# Shaping a minibinder to a bacterial helix-turn-helix protein

The surface that the binder covers lies on helices near the N terminus of the target, a bacterial HTH (helix-turn-helix) domain-containing protein. It mixes aliphatic and aromatic side chains with lysines and acidic residues.

Target sequence: MGHKTKRILYIYKKLLSNHHVNVKHMAQFFNTNTRTIQRDIQDIKSFLNEQNQTILYEKTTCNYYIAYKNAFDDDYIQTNVTYEMTYQVYRQINKQYDTYIIQKNRQTIKVVLAIPRADAINLCFMYRKSLRMISPEILVKNFSQELSQLQNNYILKTI

Starting binder, a 65-residue minibinder: SAIRAALRLGQIVQTLPEAALEPFREHLDEPPDEGADEIIRSLIEVFGLPESIAEAMRRERRRRQ

This is the structural model for those sequences.
């Protein structure tokens, strides 16, 4: 009973943190068959479908990944995102979003926003050094990956 | 079902900071099936649920029983 729950949670965490799950690798990791892992992925997919998300399969890499069912639905799905920001930025953010203050420091404030995922990442680009995303970990990792990809556009690799 | 409840709790733990997690225990409107302790343990091990929050969830479950 608990083994399935823990296995499904692990696969879900992997999808959130690494964006990709290989079924054969997971079957080897859990010492089970690929059919069992595919059933677990189907359970996660059913849960995500209620939130306008799904799980797709990429044939070239043999990986499963989370995707939104519709690009317009991404704008309506909100999540709680925690930032650390300057007080000046907070005053502007508080005009546009519902905020919940967690902690006040001398120069910065930690705040939770209920915000669409796309807006959450855009705030980081808009306010740059004056705002830092703290959580959730999956969005922090996504932002870091986008920064790395943008950096690669400007870094020439030598052969 | 227990799997759906575990997935939702994992999602909440992933998206909220520790200080904001204490109120979410009130969203356990239905008792999970047997294995509630296993769900909480799995959230600690896999999602890094803080032990203080896990203990609060256990206290709330006992209070409702």
């Amino acid at each position: 009973m608990g083994h399935k729950t823990k296995r499904i949670l692990y696969i879900y965490k992997k999808l959130l943190s690494n964006h990709h799950v290989n079924v054969k690798h997971m079957a080897q990791f859990f010492n089970t068959n690929t059919r069992t892992i595919q059933r677990d992925i189907q359970d996660i997919k059913s849960f995500l479908n209620e939130q306008n998300q799904t799980i797709l399969y990429e044939k070239t890499t043999c990986n499963y990944y989370i995707a939104y069912k519709n690009a317009f639905d991404d704008d309506y799905i909100q999540t709680n995102v925690t930032y650390e920001m300057t007080y000046q930025v907070y005053r502007q953010i508080n005009k546009q979003y519902d905020t919940y203050i967690i902690q006040k420091n001398r120069q910065t404030i930690k705040v939770v926003l209920a915000i669409p995922r796309a807006d959450a990442i855009n705030l980081c680009f808009m306010y740059r050094k004056s705002l830092r995303m703290i959580s959730p970990e999956i969005l922090v990792k996504n932002f870091s990956q986008e920064l790395s990809q943008l950096q690669n556009n400007y870094i020439l690799k030598t052969i | 079902s227990a799997i759906r409840a575990a997935l939702r709790l994992g999602q909440i733990v992933q998206t909220l900071p520790e200080a904001a997690l204490e109120p979410f225990r009130e969203h356990l409107d239905e008792p999970p099936d047997e294995g509630a302790d296993e769900i909480i343990r799995s959230l600690i091990e896999v999602f890094g649920l803080p032990e203080s929050i896990a203990e609060a969830m256990r206290r709330e479950r006992r209070r409702r029983q």

Every structure and outcome here is a computer prediction, untested in the laboratory. Each design is made from the best one so far, called the incumbent, and compared with it. Substitutions are always in the binder.

## The binder's helices and loops

The starting binder has no reliable placement on the target, so its residues cannot be assigned partners. The first design makes L7I in helix 1, and it ranks lower. The placement stays uncertain. Isoleucine branches closer to the backbone than leucine and suits a helix less well, which may be the cost.

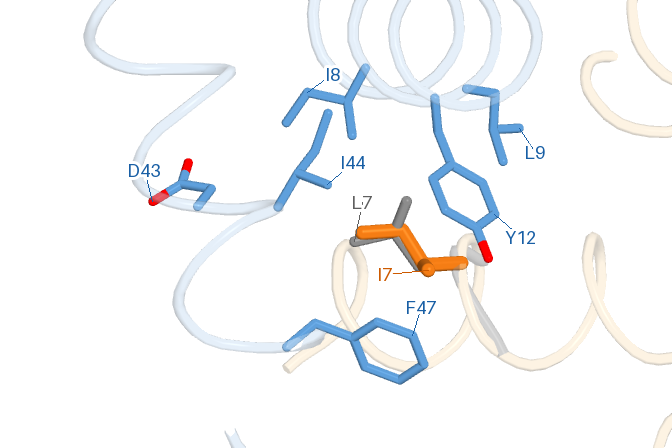
L7I near target I8, L9, Y12, D43, I44 and F47, with the old side chain gray, the new one orange and target residues blue. The close-ups each come from a single predicted structure, whose polar contacts are dashed; the text goes by what most predictions agree on, which may be fewer bonds.

L43K puts a positive charge in helix 3, in place of a leucine with no known partner. This design ranks lower and is no more clearly docked. If the leucine helps hold the binder's helices together, lysine would be a poor replacement.

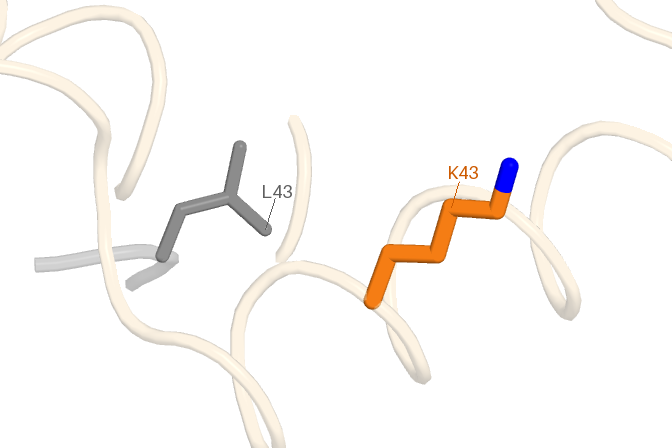
L43K, with the old binder laid onto the new pose and no target residue close enough to draw.

L7E returns to the leucine in helix 1, this time with an acid. The result ranks below the incumbent, again without a dependable pose. Since both a hydrophobic and a charged replacement lose ground, the shape of leucine may matter along with its nonpolar character.

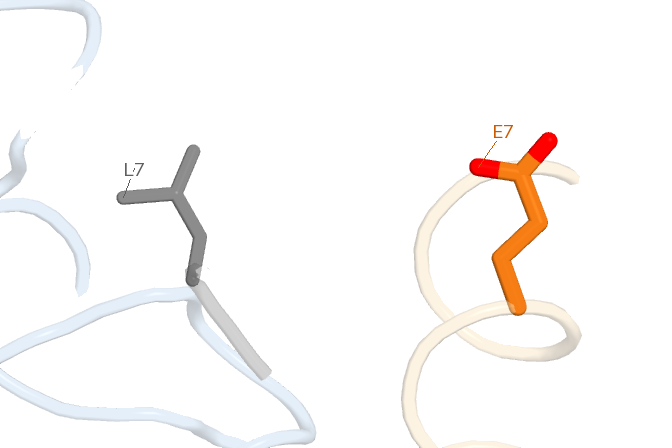
L7E, with the old binder laid onto the new pose and no target residue in range.

E34P replaces a loop glutamate, whose contacts are unknown, with proline. It ranks lower. Proline restricts the backbone, but the complex remains too uncertain to show whether that is the cause.

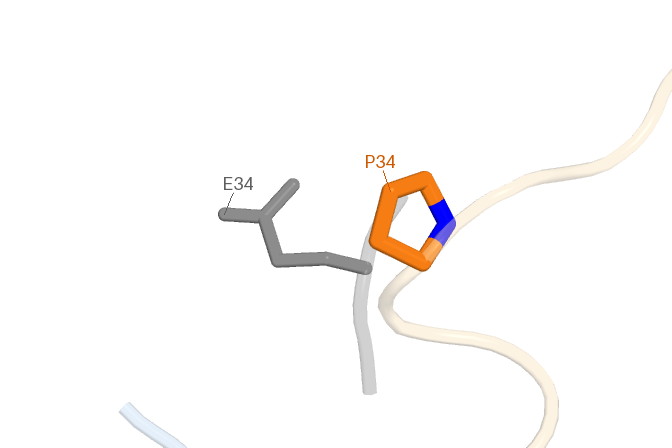
E34P, with the old binder laid onto the new pose and no target residue nearby.

E45R reverses a charge on helix 3, at another residue with no established partner. The ranking falls and no trustworthy pose emerges. One possible reason is that extra positive charge suits this lysine-rich part of the target poorly.

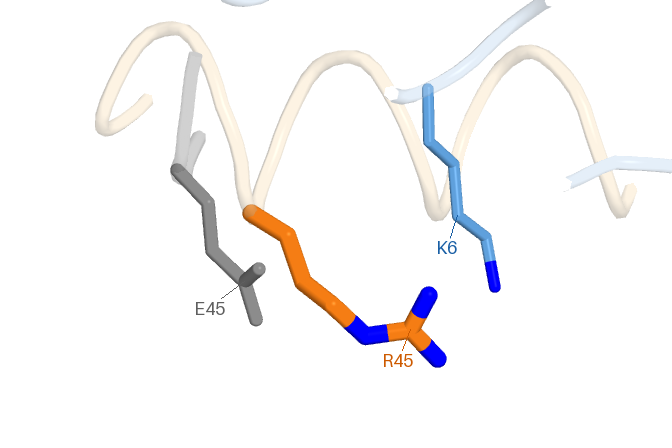
E45R beside target K6, with the old binder laid onto the new pose.

E38P introduces proline early in helix 3, where the glutamate's contacts are likewise undefined. The design ranks lower and its position stays unresolved. Proline lacks the amide hydrogen used in helical hydrogen bonds, so it may disturb the helix.

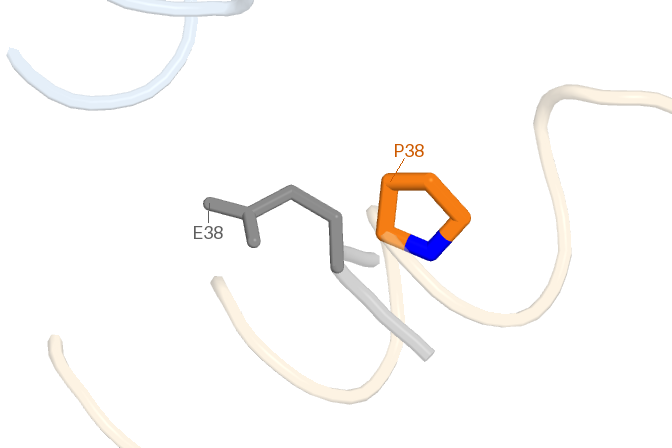
E38P, with the old binder laid onto the new pose and no target residue close enough to draw.

L43E tries a negative charge in place of the helix 3 leucine. It ranks lower, with no credible docking. Charges of both signs do poorly here, which suggests that the position needs a nonpolar side chain, perhaps for the binder's own fold.

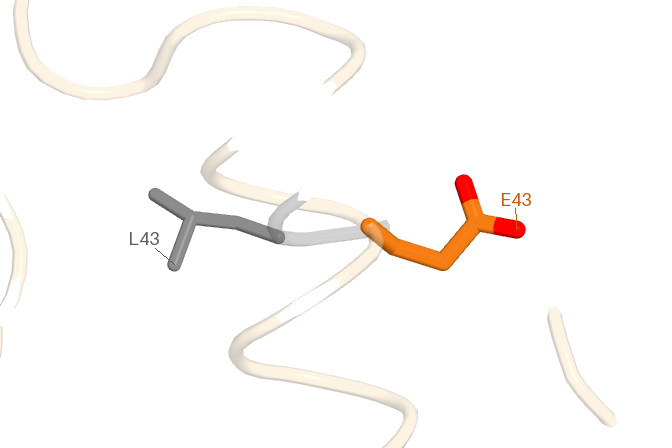
L43E, with the old binder laid onto the new pose and no target residue in range.

T15Q+L16N+I44Q places amide side chains at the end of helix 1, in the following loop and in helix 3. None of the old residues has an assignable contact. This design ranks far higher and becomes the incumbent, carrying all three substitutions forward.

The binder now has a definite pose, with helices 1 and 3 against the target, yet none of the new residues touches the target consistently. Their contacts therefore do not explain the gain. Removing hydrophobic side chains might discourage competing arrangements or alter how the helices pack, but no single substitution can be credited.

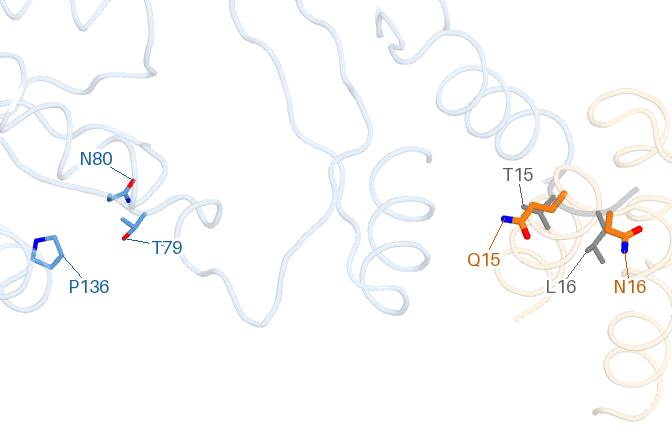
T15Q and L16N, with target T79, N80 and P136.

## Helix 1 and the target's Y12, F47 and L9

Q11I changes a helix 1 glutamine that hydrogen bonds to target Y12 and Q51 and lies against target Y12 and F47. The design ranks lower. Isoleucine still meets Y12 and reaches target Y100, but it cannot make the side-chain hydrogen bonds. Binder Q14 also loses its hydrogen bond to target K13, and binder F47 leaves Y12.

In exchange, binder E45 touches target K6 and binder V46 forms a backbone hydrogen bond with K13, apparently too little to compensate. Glutamine probably suits this spot because it can rest on aromatic rings while pairing with polar groups.

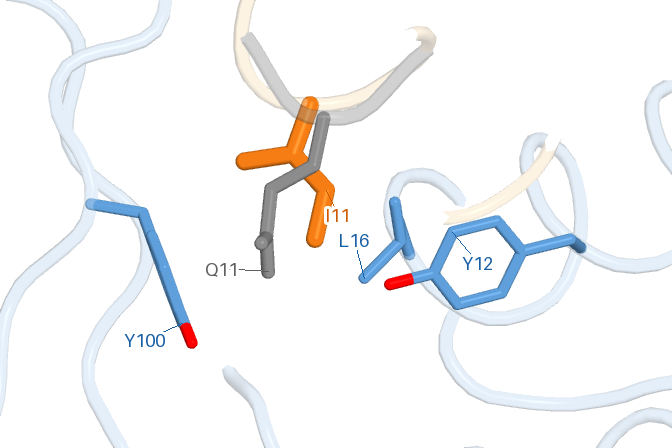
Q11I with target Y12, L16 and Y100, the old binder laid onto the new pose.

R4H+R8F+F47I alters both contacting helices. In helix 1, R4 forms a salt bridge with target E50, and R8 rests on target F47. The binder's own F47, in helix 3, spans target L9, Y12, K13 and L16. The combination ranks lower.

H4 touches target S46 and F47 and hydrogen bonds to E50, but the salt bridge is gone. F8 keeps the contact with target F47, while the smaller I47 reaches only L9 and K13. Helix 3 gains contacts with target H3 and K6, and helix 1 loses some with T5, L9 and K13. The lost charge pair and the reduced aromatic coverage are both plausible costs, though this design cannot separate them.

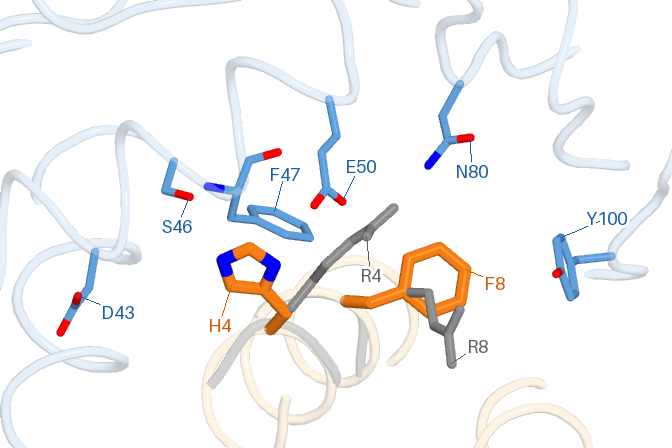
R4H and R8F with target D43, S46, F47 and E50 among the residues drawn, the old binder laid onto the new pose.

A6V enlarges a helix 1 alanine that touches target L9. It ranks higher and is kept in the new incumbent. Valine holds on to L9 and also reaches target T5. Nearby, binder I3 moves from target T5 and I8 to D43, and binder R4 settles against E50. The added methyl groups likely fill space that alanine leaves open, with a small adjustment of the neighboring side chains.

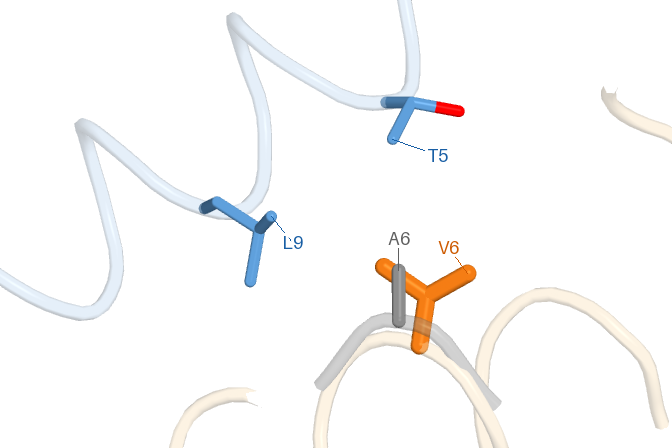
A6V against target T5 and L9, with the old binder laid onto the new pose.

## Helix 3 and the margins of the interface

V46E puts an acid in place of a helix 3 valine that nestles against target L9, Y10 and K13. The design ranks lower. Glutamate retains only the contact with Y10 and makes no salt bridge to the lysine. A nearby opposite charge is evidently no guarantee of pairing: lysine also offers a long hydrocarbon stretch, and valine seems better suited to covering that along with L9.

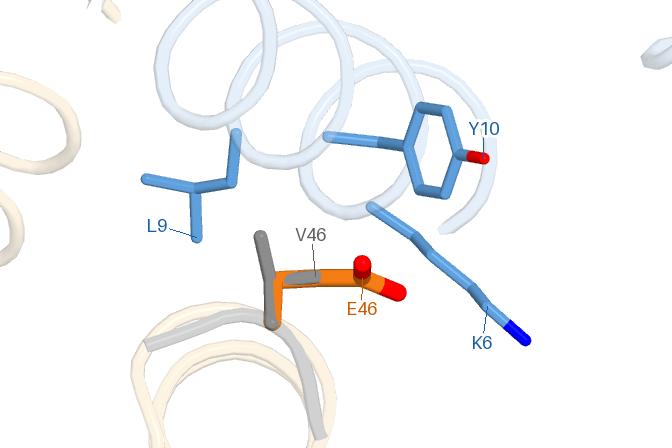
V46E with target K6, L9 and Y10, the old binder laid onto the new pose.

E34H changes the loop glutamate, which has no persistent contact with the target in the incumbent. The ranking is essentially unchanged, so the incumbent stays. Histidine finds no regular partner either, although binder F47 regains its contact with target L16. The position appears to accept either side chain.

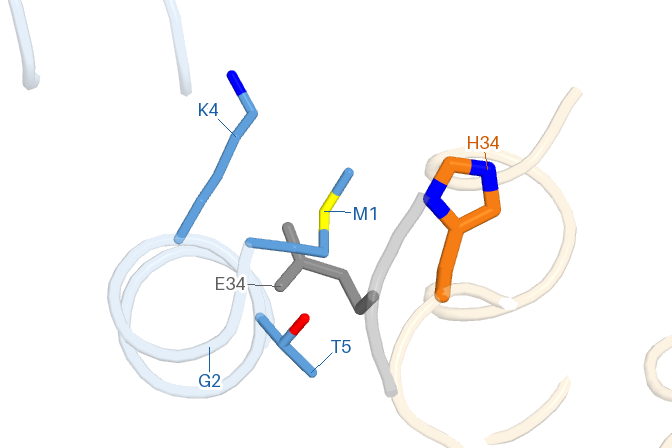
E34H near target M1, G2, K4 and T5.

Q14A+D37F+R61V removes a helix 1 glutamine that hydrogen bonds to target K13, together with charged residues in helices 3 and 4 that make no lasting target contact. This design ranks about level with the incumbent and is not kept.

A14 touches target Y100, while F37 and V61 find no steady partner. The backbone of binder V46 now hydrogen bonds to K13, and binder I3 loses target D43. The new bond may stand in for the lost one, so the glutamine looks dispensable in this combination.

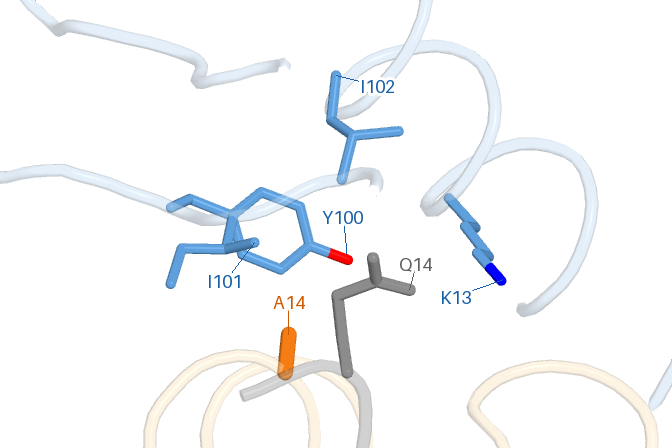
Q14A with target K13, Y100, I101 and I102.

Q14A+E30D+G35M removes the same hydrogen bond to K13 and changes two loop residues that have no regular contact with the target. This one ranks lower. A14 and D30 have no consistent partner, and M35 touches target M1. Again the V46 backbone bonds to K13 and I3 leaves D43.

Because Q14A appears in both a neutral and a lower-ranking design, it cannot simply be blamed. The difference could lie in the missing Y100 contact or in the companion substitutions, such as the loss of a flexible loop glycine.

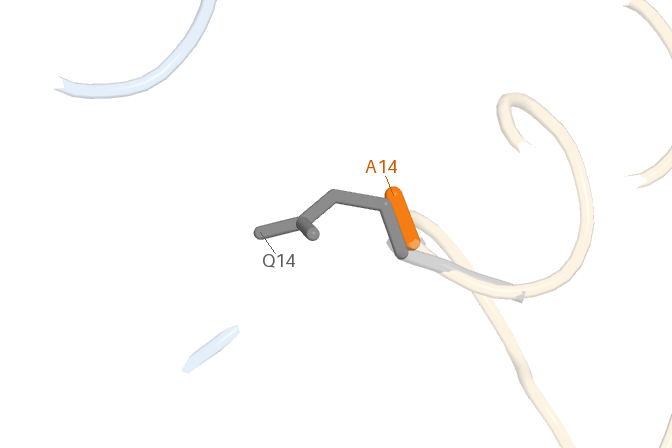
Q14A, with the old binder laid onto the new pose and no target residue close enough to draw.

I12T makes a helix 1 residue smaller and more polar, at a position that does not regularly touch the target. It ranks about the same, and the incumbent is retained. Threonine makes no stable contact either, which probably explains the indifference. Positions 11 and 12 show how much the roles of neighbors can differ as a helix turns.

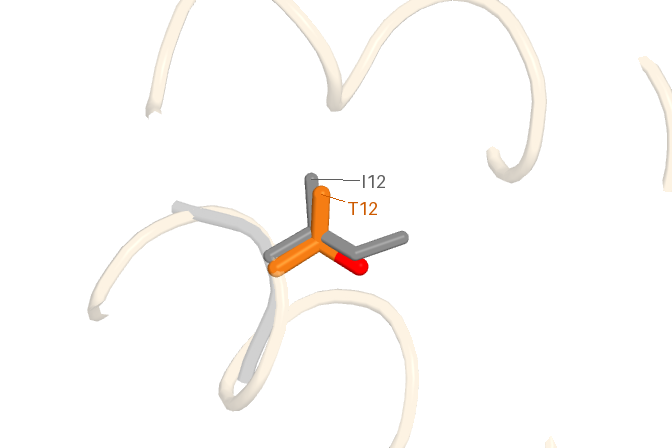
I12T, with no target residue in range.

## The hydrophobic patch around target I8 and I44

L7R+Q11L+E38P changes three contacting residues. Binder L7 sits among target I8, Y12, I44 and F47. Q11 lies on target Y12 and F47 and hydrogen bonds to Y12 and Q51, while E38 in helix 3 touches target G2. The design ranks far lower, and the binder no longer has a reliable placement.

No new contacts can be trusted, but each substitution has a plausible cost. Arginine brings charge to a hydrophobic patch, leucine cannot replace glutamine's hydrogen bonds, and proline may distort helix 3. E38P alone ranks lower in the starting binder, though its share of this larger drop is unknown.

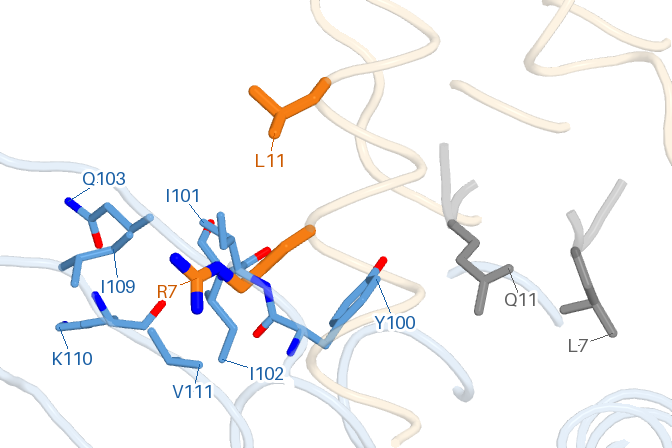
L7R and Q11L, with the variant laid onto the earlier design's pose and target Y100, I101, I102 and Q103 among the residues drawn.

## The interface as a whole

The best design carries A6V+T15Q+L16N+I44Q. It ranks far higher than the starting binder, and its interface is predicted with confidence.

Final binder: SAIRAVLRLGQIVQQNPEAALEPFREHLDEPPDEGADEIIRSLQEVFGLPESIAEAMRRERRRRQ

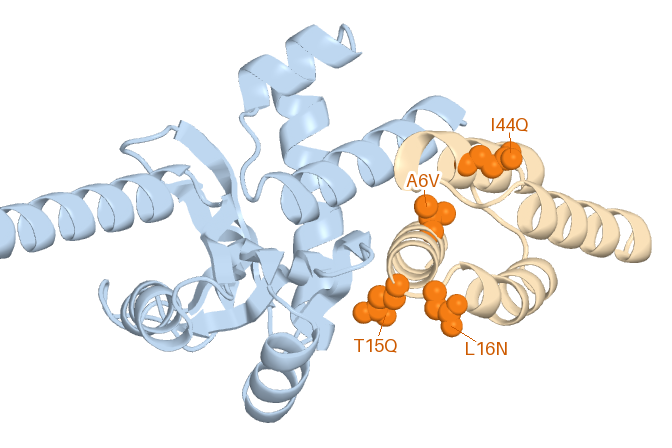
The final complex, with the target pale blue, the binder pale orange and the side chains that differ from the start as orange spheres.

The predictions favor a nonpolar center supplied by helices 1 and 3. Binder L7 covers target I8, Y12, I44 and F47, and valine at position 6 reaches T5 and L9. From helix 3, a compact hydrophobic residue at 46 meets target L9, Y10 and K13, and a phenylalanine at 47 lies across L9, Y12 and K13, although the latter is never varied alone.

Around that center, the predictions favor matched polar groups, most clearly a glutamine at 11 that bonds to target Y12 and Q51. The modelled interface also pairs binder R4 with target E50 and binder E45 with target K6, while the bond from Q14 to K13 appears less essential. The amides at 15, 16 and 44 are favored as a set, despite making no steady target contact.

Positions 12 and 34 tolerate threonine and histidine, respectively. The predictions argue against charge at 7, 43 or 46, a purely hydrophobic side chain at 11, arginine at 45 and proline at 34 or 38, with the caution that the evidence for 7, 34, 38, 43 and 45 comes from designs without a dependable pose.